Researcher: How does a nanobody grip a largely helical surface where charged and polar side chains lie among hydrophobic ones? The target is a DUF86 domain-containing protein from Methanomicrobiales.

Target sequence: MKDAMLYLIHIRECTDRIARYTQGGKEAFLADEMIQDAVLRNLQTLAESTQRLDEGLKVNHPEIDWRGISGFRNILVHQYLSVNPLRVWNVIEQYLPLLAGTVARMLEEIGDE

Starting nanobody sequence: QVKLEESGGGLVQAGGSLRLSCAASERTASDYAMAWFRQAPGAEREFVAVILSNGAIAYYADSVKGRFTISRDNAKVTVYLQMNNLKREDTAVYFCAVAPMPLPKATVEDVDYWGQGTQVTVSS

Backbone model:
């Protein structure tokens, strides 16, 4: 419970930082290696926090592909020289809003009890 | 490294059905989202469907919603595409793919591993 809240808060902070870093949009992101590096760092640590989450919490949220996040983290760690920024942008645009919404609900569930 | 082997393609009349299968060579493929893409002659490869690693949620291209169903059997490390009410515009080479992030509008850039493809031809 206490450890889960810490990891969920960290994931939320990472999604918030990425949103701020990418406010300039897709073209700005694709053109700026510094923004790309900052986003990649946050995605990596976000993914590590999802690996630390209790499995009992994850089973209640099957809308998130928790194993897929671990697979993506392995790509970022082991193949970082070949990571396509367009692929990273697709994750930011399509996946992070879903994950952020789920994390907010998980935090409310823990807070209600 | 994951090898993907598609099967089940062939010639079918419009309105008919086919079921495609894709077997993965590595157990680790069951840890990833898996997808189908297709490529018609002279066109770019396009997203068809993706299913989460746990099988709980699937996303479909608008052009196939209601007609195609993606499913998976993680014990066999296999993903399926049931294609019903086939139309001539469904004629394409169908590719199995591994895409760790199940994105509703996945693109070729989101894919880590591709199969060699299986031809589906829909005749009138």

Modeller: Its loops have to cover nonpolar surface while finding partners for the polar groups they take out of water. Every structure and binding outcome here is a computer prediction, with nothing measured. Numbering runs sequentially along each chain, without an antibody scheme. Each variant is compared with the reference, the best design so far, which is initially the starting nanobody.

Researcher: Does changing the binder's Asp110 to Tyr, in CDR3, favour or disfavour binding?

Modeller: It strongly disfavours predicted binding. Asp110 packs against and hydrogen-bonds to the target's Asn90, while its backbone bonds to the target's Arg87. With Tyr there is no reliable placement of the binder, so any explanation is tentative, but a bulky neutral ring may be a poor substitute for a compact carboxylate.

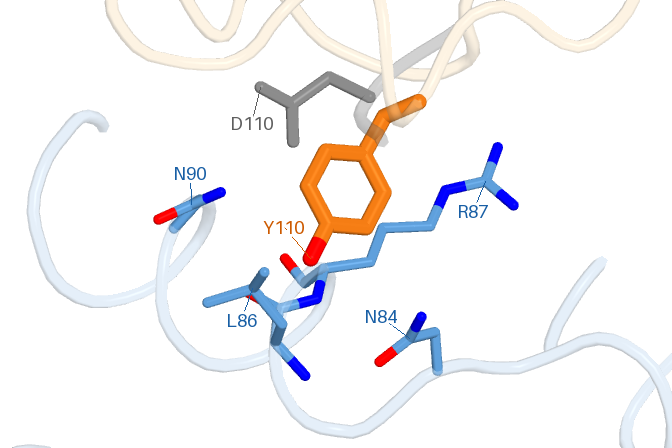
Asp110 to Tyr beside target Leu86, Arg87 and Asn90, with the old side chain gray, the new one orange and target residues blue. Dashes in these pictures mark polar contacts in a single prediction; the text counts only contacts that most of the models share.

Researcher: Take Ala33 to Ser, in CDR1. Does binding drop?

Modeller: Yes, it is predicted to drop. Ala33 only grazes the target's Asp65, and the Ser variant has no dependable binding position. That faint contact does not explain the loss.

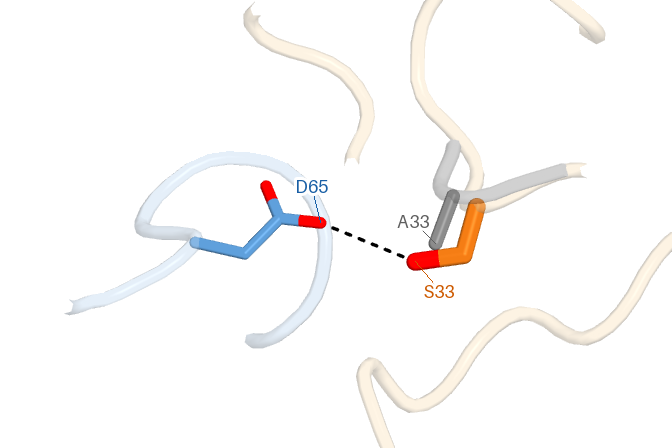
Ala33 to Ser beside target Asp65.

Researcher: What is the verdict on Pro100 to Val, in CDR3?

Modeller: Beneficial in the prediction, and it becomes the reference. Pro100 merely brushes the target, whereas Val packs against the target's Gly68, Gly71, Phe72 and Ile75. Glycines leave room on a helix face, which the branched side chain plausibly fills. The gain comes although the binder's Asp110 loses its backbone bond to the target's Arg87 in this model.

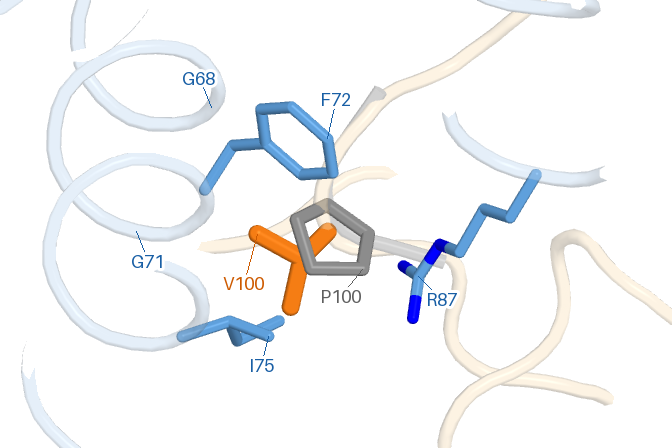
Pro100 to Val with target Gly68, Gly71, Phe72 and Ile75.

Researcher: Does Met101 to Leu, next along the loop, leave affinity intact?

Modeller: Predicted affinity actually increases, so Leu101 joins Val100 in the reference. Met packs on the target's Ile69, Phe72 and Tyr95; Leu keeps these and also meets Gly68 and Val91. Both are hydrophobic, so shape is the likely difference, with the forked end of Leu fitting the patch more fully.

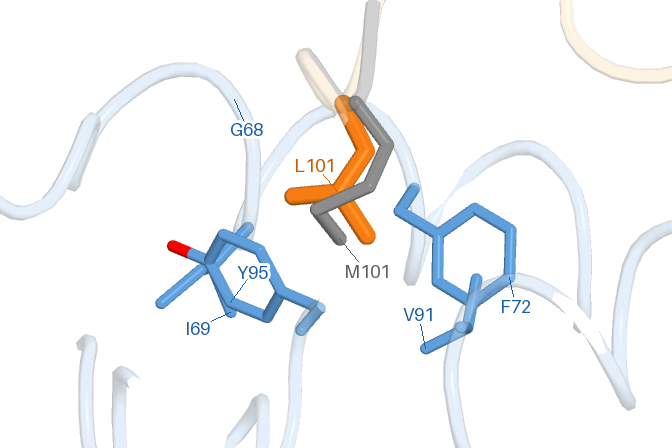
Met101 to Leu among target Gly68, Ile69, Phe72, Val91 and Tyr95.

Researcher: Is Leu103 to Pro, also in CDR3, a favourable change?

Modeller: No, it is computed to be highly unfavourable. Leu103 lies against the target's Asn90, Gln94 and Tyr95, and Pro retains only Gln94. The binder's Tyr32 gains a contact, but its Leu52, Ala56 and Val100 each lose one. Proline probably lacks the reach, and may also constrain the loop.

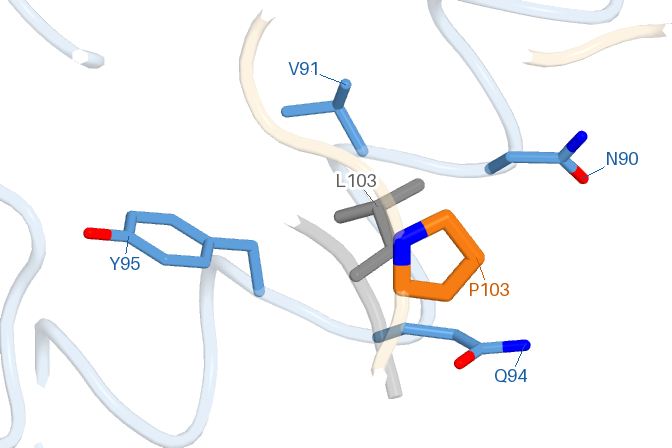
Leu103 to Pro beside target Asn90, Gln94 and Tyr95.

Researcher: Does Ala106 to Leu, further along CDR3, help or hinder binding?

Modeller: It does neither in the prediction, and the reference keeps Ala. Ala106 scarcely reaches the target's Gln94, and Leu makes no lasting contact, so the extra hydrophobic surface seems to go unused. The binder's Val100 slips off the target's Gly68 without evident cost.

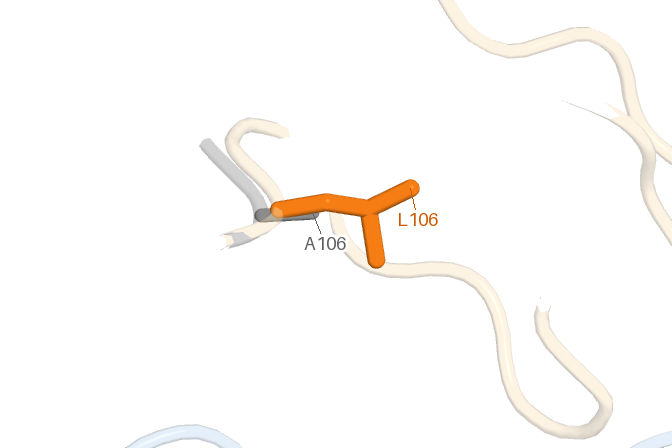
Ala106 to Leu, with no target residue near enough to draw.

Researcher: With Ile57 to Val, in CDR2, does binding fall?

Modeller: No, predicted binding holds steady, and Ile stays. Both side chains rest on Glu63 in a target loop, which suggests that this contact does not need the extra carbon of Ile.

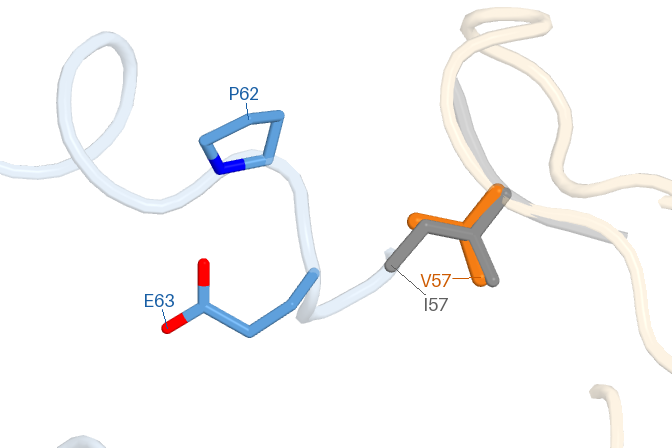
Ile57 to Val beside target Pro62 and Glu63.

Researcher: And the verdict on its neighbour, Ala56 to His?

Modeller: Severely detrimental, according to the model. Ala56 sits against the target's Pro62, while His finds no stable contact. The binder's Leu52 also leaves the target's Glu63, its Ser53 loses a backbone bond to Asp65, and its Val100 leaves Gly68. The ring may be too large for the spot the methyl occupies, unsettling CDR2.

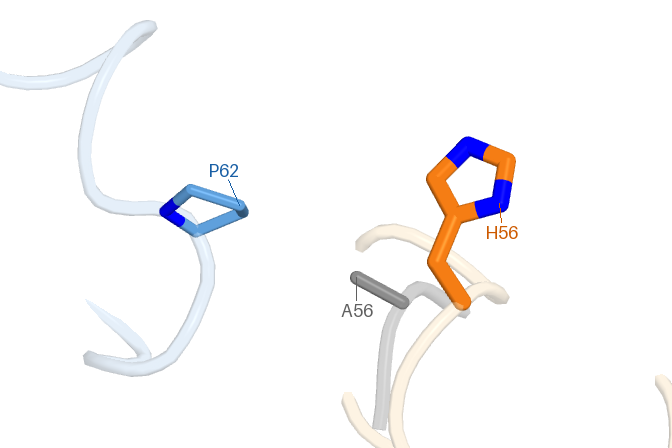
Ala56 to His beside target Pro62.

Researcher: Does affinity survive Ile57 to Phe?

Modeller: Yes, predicted affinity is about the same, and the reference is unchanged. Phe packs on the target's Glu63 just as Ile and Val do, though the binder's Ala56 and Val100 each shed a contact. This position appears to accept hydrophobic side chains of quite different sizes.

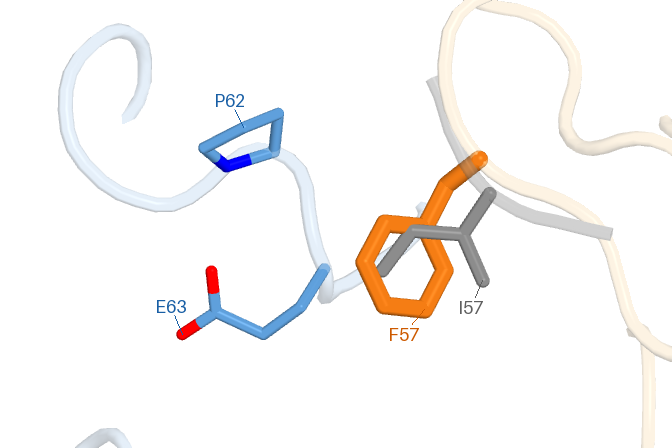
Ile57 to Phe beside target Pro62 and Glu63.

Researcher: Would Thr28 to Ser, in CDR1, count as favourable?

Modeller: It is neutral in the prediction, so Thr remains. Neither residue touches the target consistently, so removing a methyl here presumably matters little to the interface.

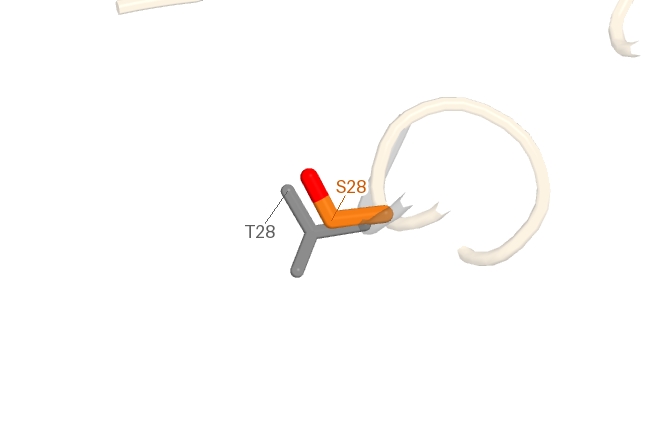
Thr28 to Ser, with no target residue within drawing range.

Researcher: Which way does Ser53 to Met, in CDR2, move binding?

Modeller: Sharply down, in the prediction. Ser53 hydrogen-bonds to the target's Asp65 through both backbone and side chain. Met loses both bonds and leans on the target's Arg67 instead, while the binder's Leu52, Asn54 and Ala56 lose contacts with the target's Glu63 and Pro62. A small hydroxyl suits a carboxylate, and a long nonpolar chain apparently cannot replace it.

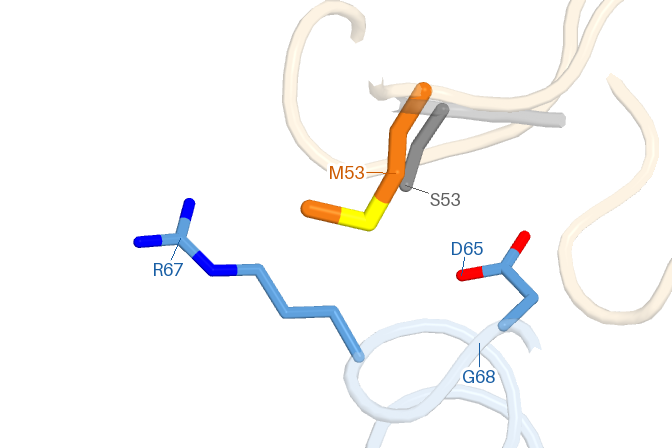
Ser53 to Met with target Asp65, Arg67 and Gly68.

Researcher: Does binding weaken with Leu52 to Phe, just before it?

Modeller: No, modelled binding stays about level, and Leu is kept. Leu52 packs on the target's Glu63 and Asp65, and Phe adds Ile64. However, the binder's Asn54 loses its hydrogen bond to the backbone of the target's Pro62, and Ala56 comes off the same proline. Gain and losses may cancel.

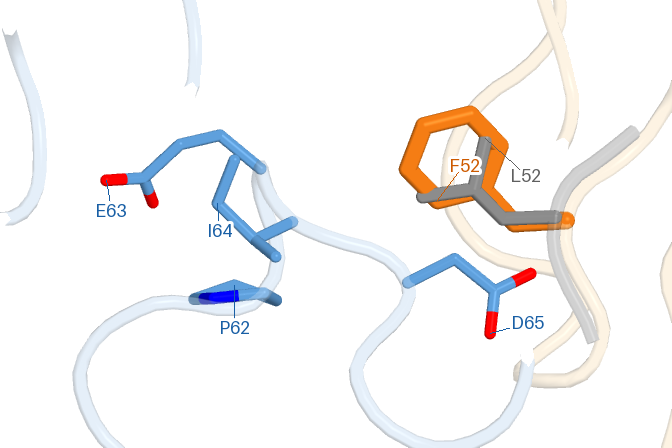
Leu52 to Phe beside target Glu63, Ile64 and Asp65.

Researcher: What is the verdict on Asp110 to Ser?

Modeller: Strongly detrimental to predicted binding. In the current reference, Asp110 bonds to both Arg87 and Asn90 of the target; with Ser, the model cannot place the binder with confidence. Since a small replacement fares badly as well as a large one, bulk alone is an unlikely cause. The carboxylate's charge and bonding geometry probably matter.

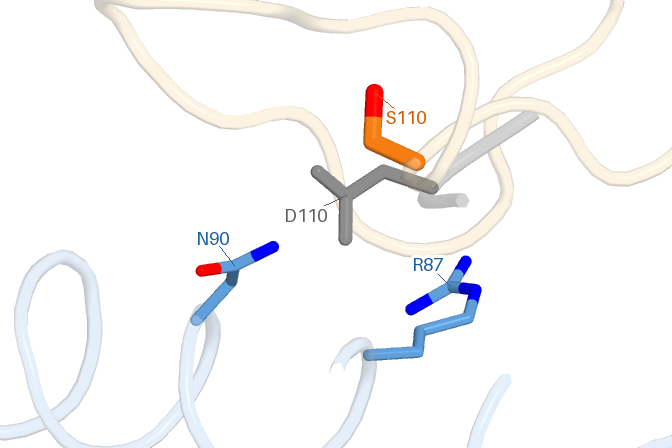
Asp110 to Ser beside target Arg87 and Asn90.

Researcher: Is affinity preserved with Asp31 to Tyr, in CDR1?

Modeller: No, predicted affinity falls steeply. Asp31 forms a salt bridge with the target's Arg67, which Tyr can only pack against. The binder shifts, making new hydrogen bonds through its Ser30, Ser53 and Asn54 but losing CDR2 contacts with the target's Pro62 and Glu63. The charge pair seems to help set the binder's position, and the new bonds do not compensate.

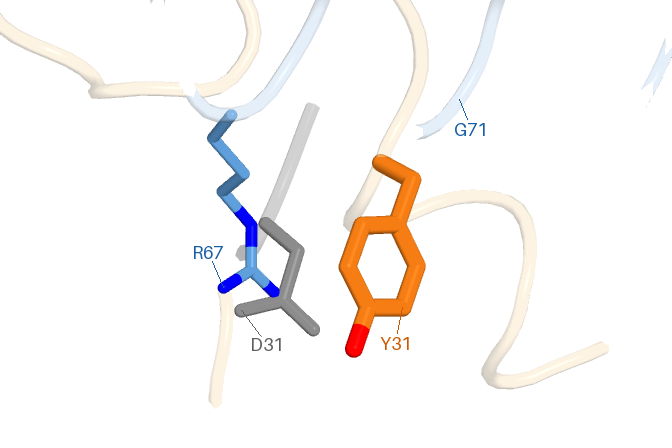
Asp31 to Tyr beside target Arg67 and Gly71.

Researcher: Is Leu101 to Val a change for the better?

Modeller: No, the prediction is far worse. Val keeps the target's Phe72 and Tyr95 but loses Gly68, Ile69 and Val91. Taken with Met, this suggests that the position needs both length and branching: Met is long but unbranched, and Val branches too near the backbone to span the patch.

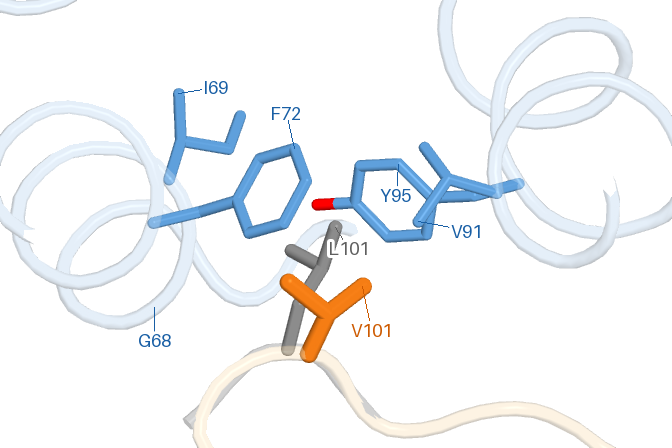
Leu101 to Val among target Gly68, Ile69, Phe72, Val91 and Tyr95.

Researcher: Does Leu103 to Val favour or disfavour binding?

Modeller: It heavily disfavours computed binding. Val still touches the target's Asn90 and Gln94 but misses Tyr95, and the binder's Leu52, Ala56 and Val100 lose contacts as they do with Pro. Both shorter replacements give up that aromatic ring, so reaching it is probably part of what Leu contributes.

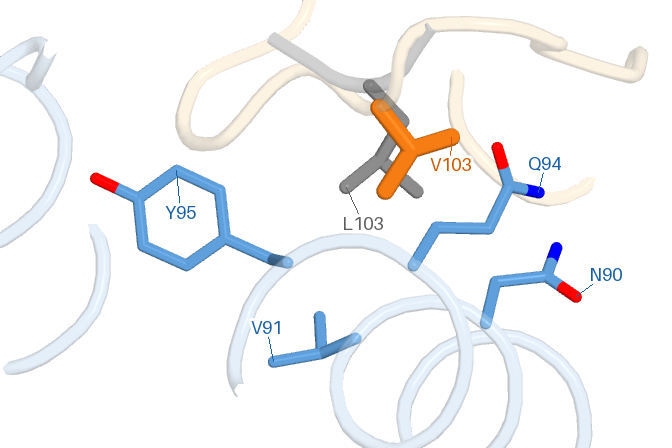
Leu103 to Val beside target Asn90, Gln94 and Tyr95.

Researcher: Does binding suffer with Pro104 to Phe, in CDR3?

Modeller: Yes, predicted binding drops a long way. Pro104 packs on the target's Gln94 and Leu98. Phe keeps both, reaches Tyr95 and adds a backbone bond to Gln94. Elsewhere, the binder's Ser30, Leu101 and Pro102 gain contacts while its Leu52, Ala56 and Val100 lose some. The contacts do not readily explain so large a drop; perhaps proline's rigidity holds the loop in a useful shape.

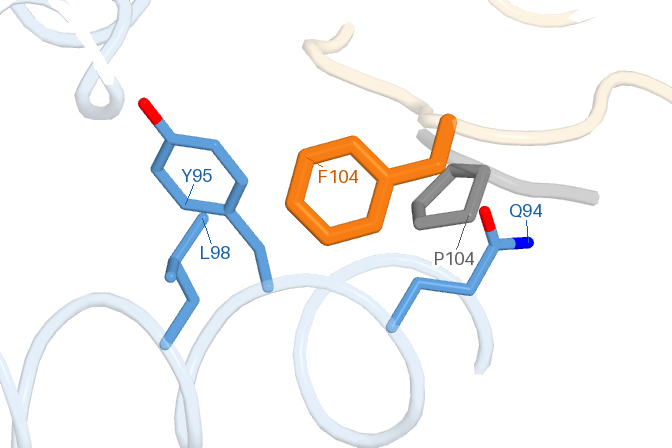
Pro104 to Phe beside target Gln94, Tyr95 and Leu98.

Researcher: And the verdict on Val100 to Ala?

Modeller: Very detrimental in the prediction. In the reference, Val100 covers the target's Gly68, Gly71 and Ile75. Ala meets only Phe72, and the binder's Pro104 parts from the target's Leu98. Like the original Pro, a lone methyl seems unable to fill the space over the glycines.

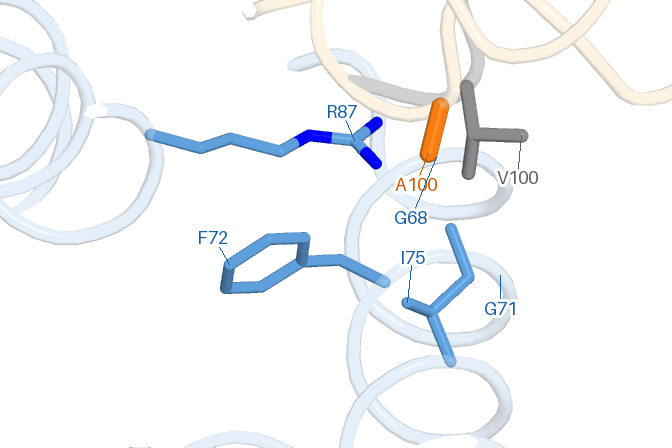
Val100 to Ala with target Gly68, Gly71, Phe72 and Ile75.

Researcher: Which design comes out best overall?

Modeller: The one carrying Pro100 to Val and Met101 to Leu. It is predicted to bind far better than the start, with a confidently modelled interface.

Final sequence: QVKLEESGGGLVQAGGSLRLSCAASERTASDYAMAWFRQAPGAEREFVAVILSNGAIAYYADSVKGRFTISRDNAKVTVYLQMNNLKREDTAVYFCAVAVLPLPKATVEDVDYWGQGTQVTVSS

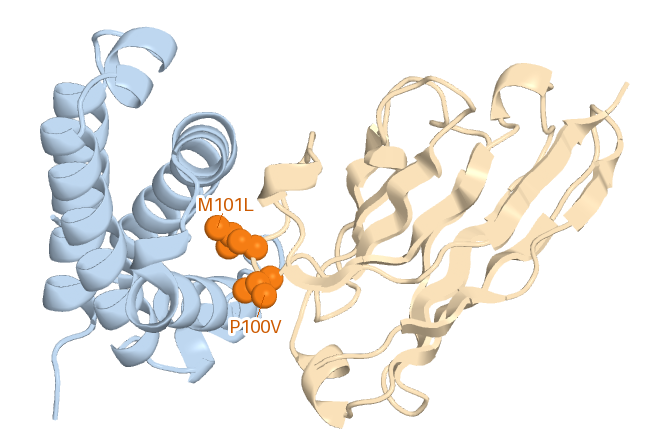
The whole final complex, with the target pale blue, the binder pale orange and the side chains changed by Pro100 to Val and Met101 to Leu as orange spheres.

Researcher: So what does this target want from a binder?

Modeller: The predictions favour a closely fitted hydrophobic centre in CDR3: Val100 over the target's helical glycines, Leu101 against its Ile69, Phe72, Val91 and Tyr95, and Leu103 reaching that same tyrosine. They also favour keeping the binder's Pro104.

Around that centre they favour specific polar partners: binder Asp31 for target Arg67, binder Ser53 for target Asp65, and binder Asp110 for target Arg87 and Asn90. The binder's Lys105, Thr107, Glu109 and Asp112 add polar contacts, although no variant isolates their worth. Binder positions 28, 52, 57 and 106 tolerate the replacements examined, without gaining from them.

The predictions argue against shortening the central hydrophobic side chains, giving up either aspartate at 31 or 110, replacing the binder's Ala33 with Ser, and putting bulk at its positions 53, 56 or 104, even where a larger residue makes new contacts.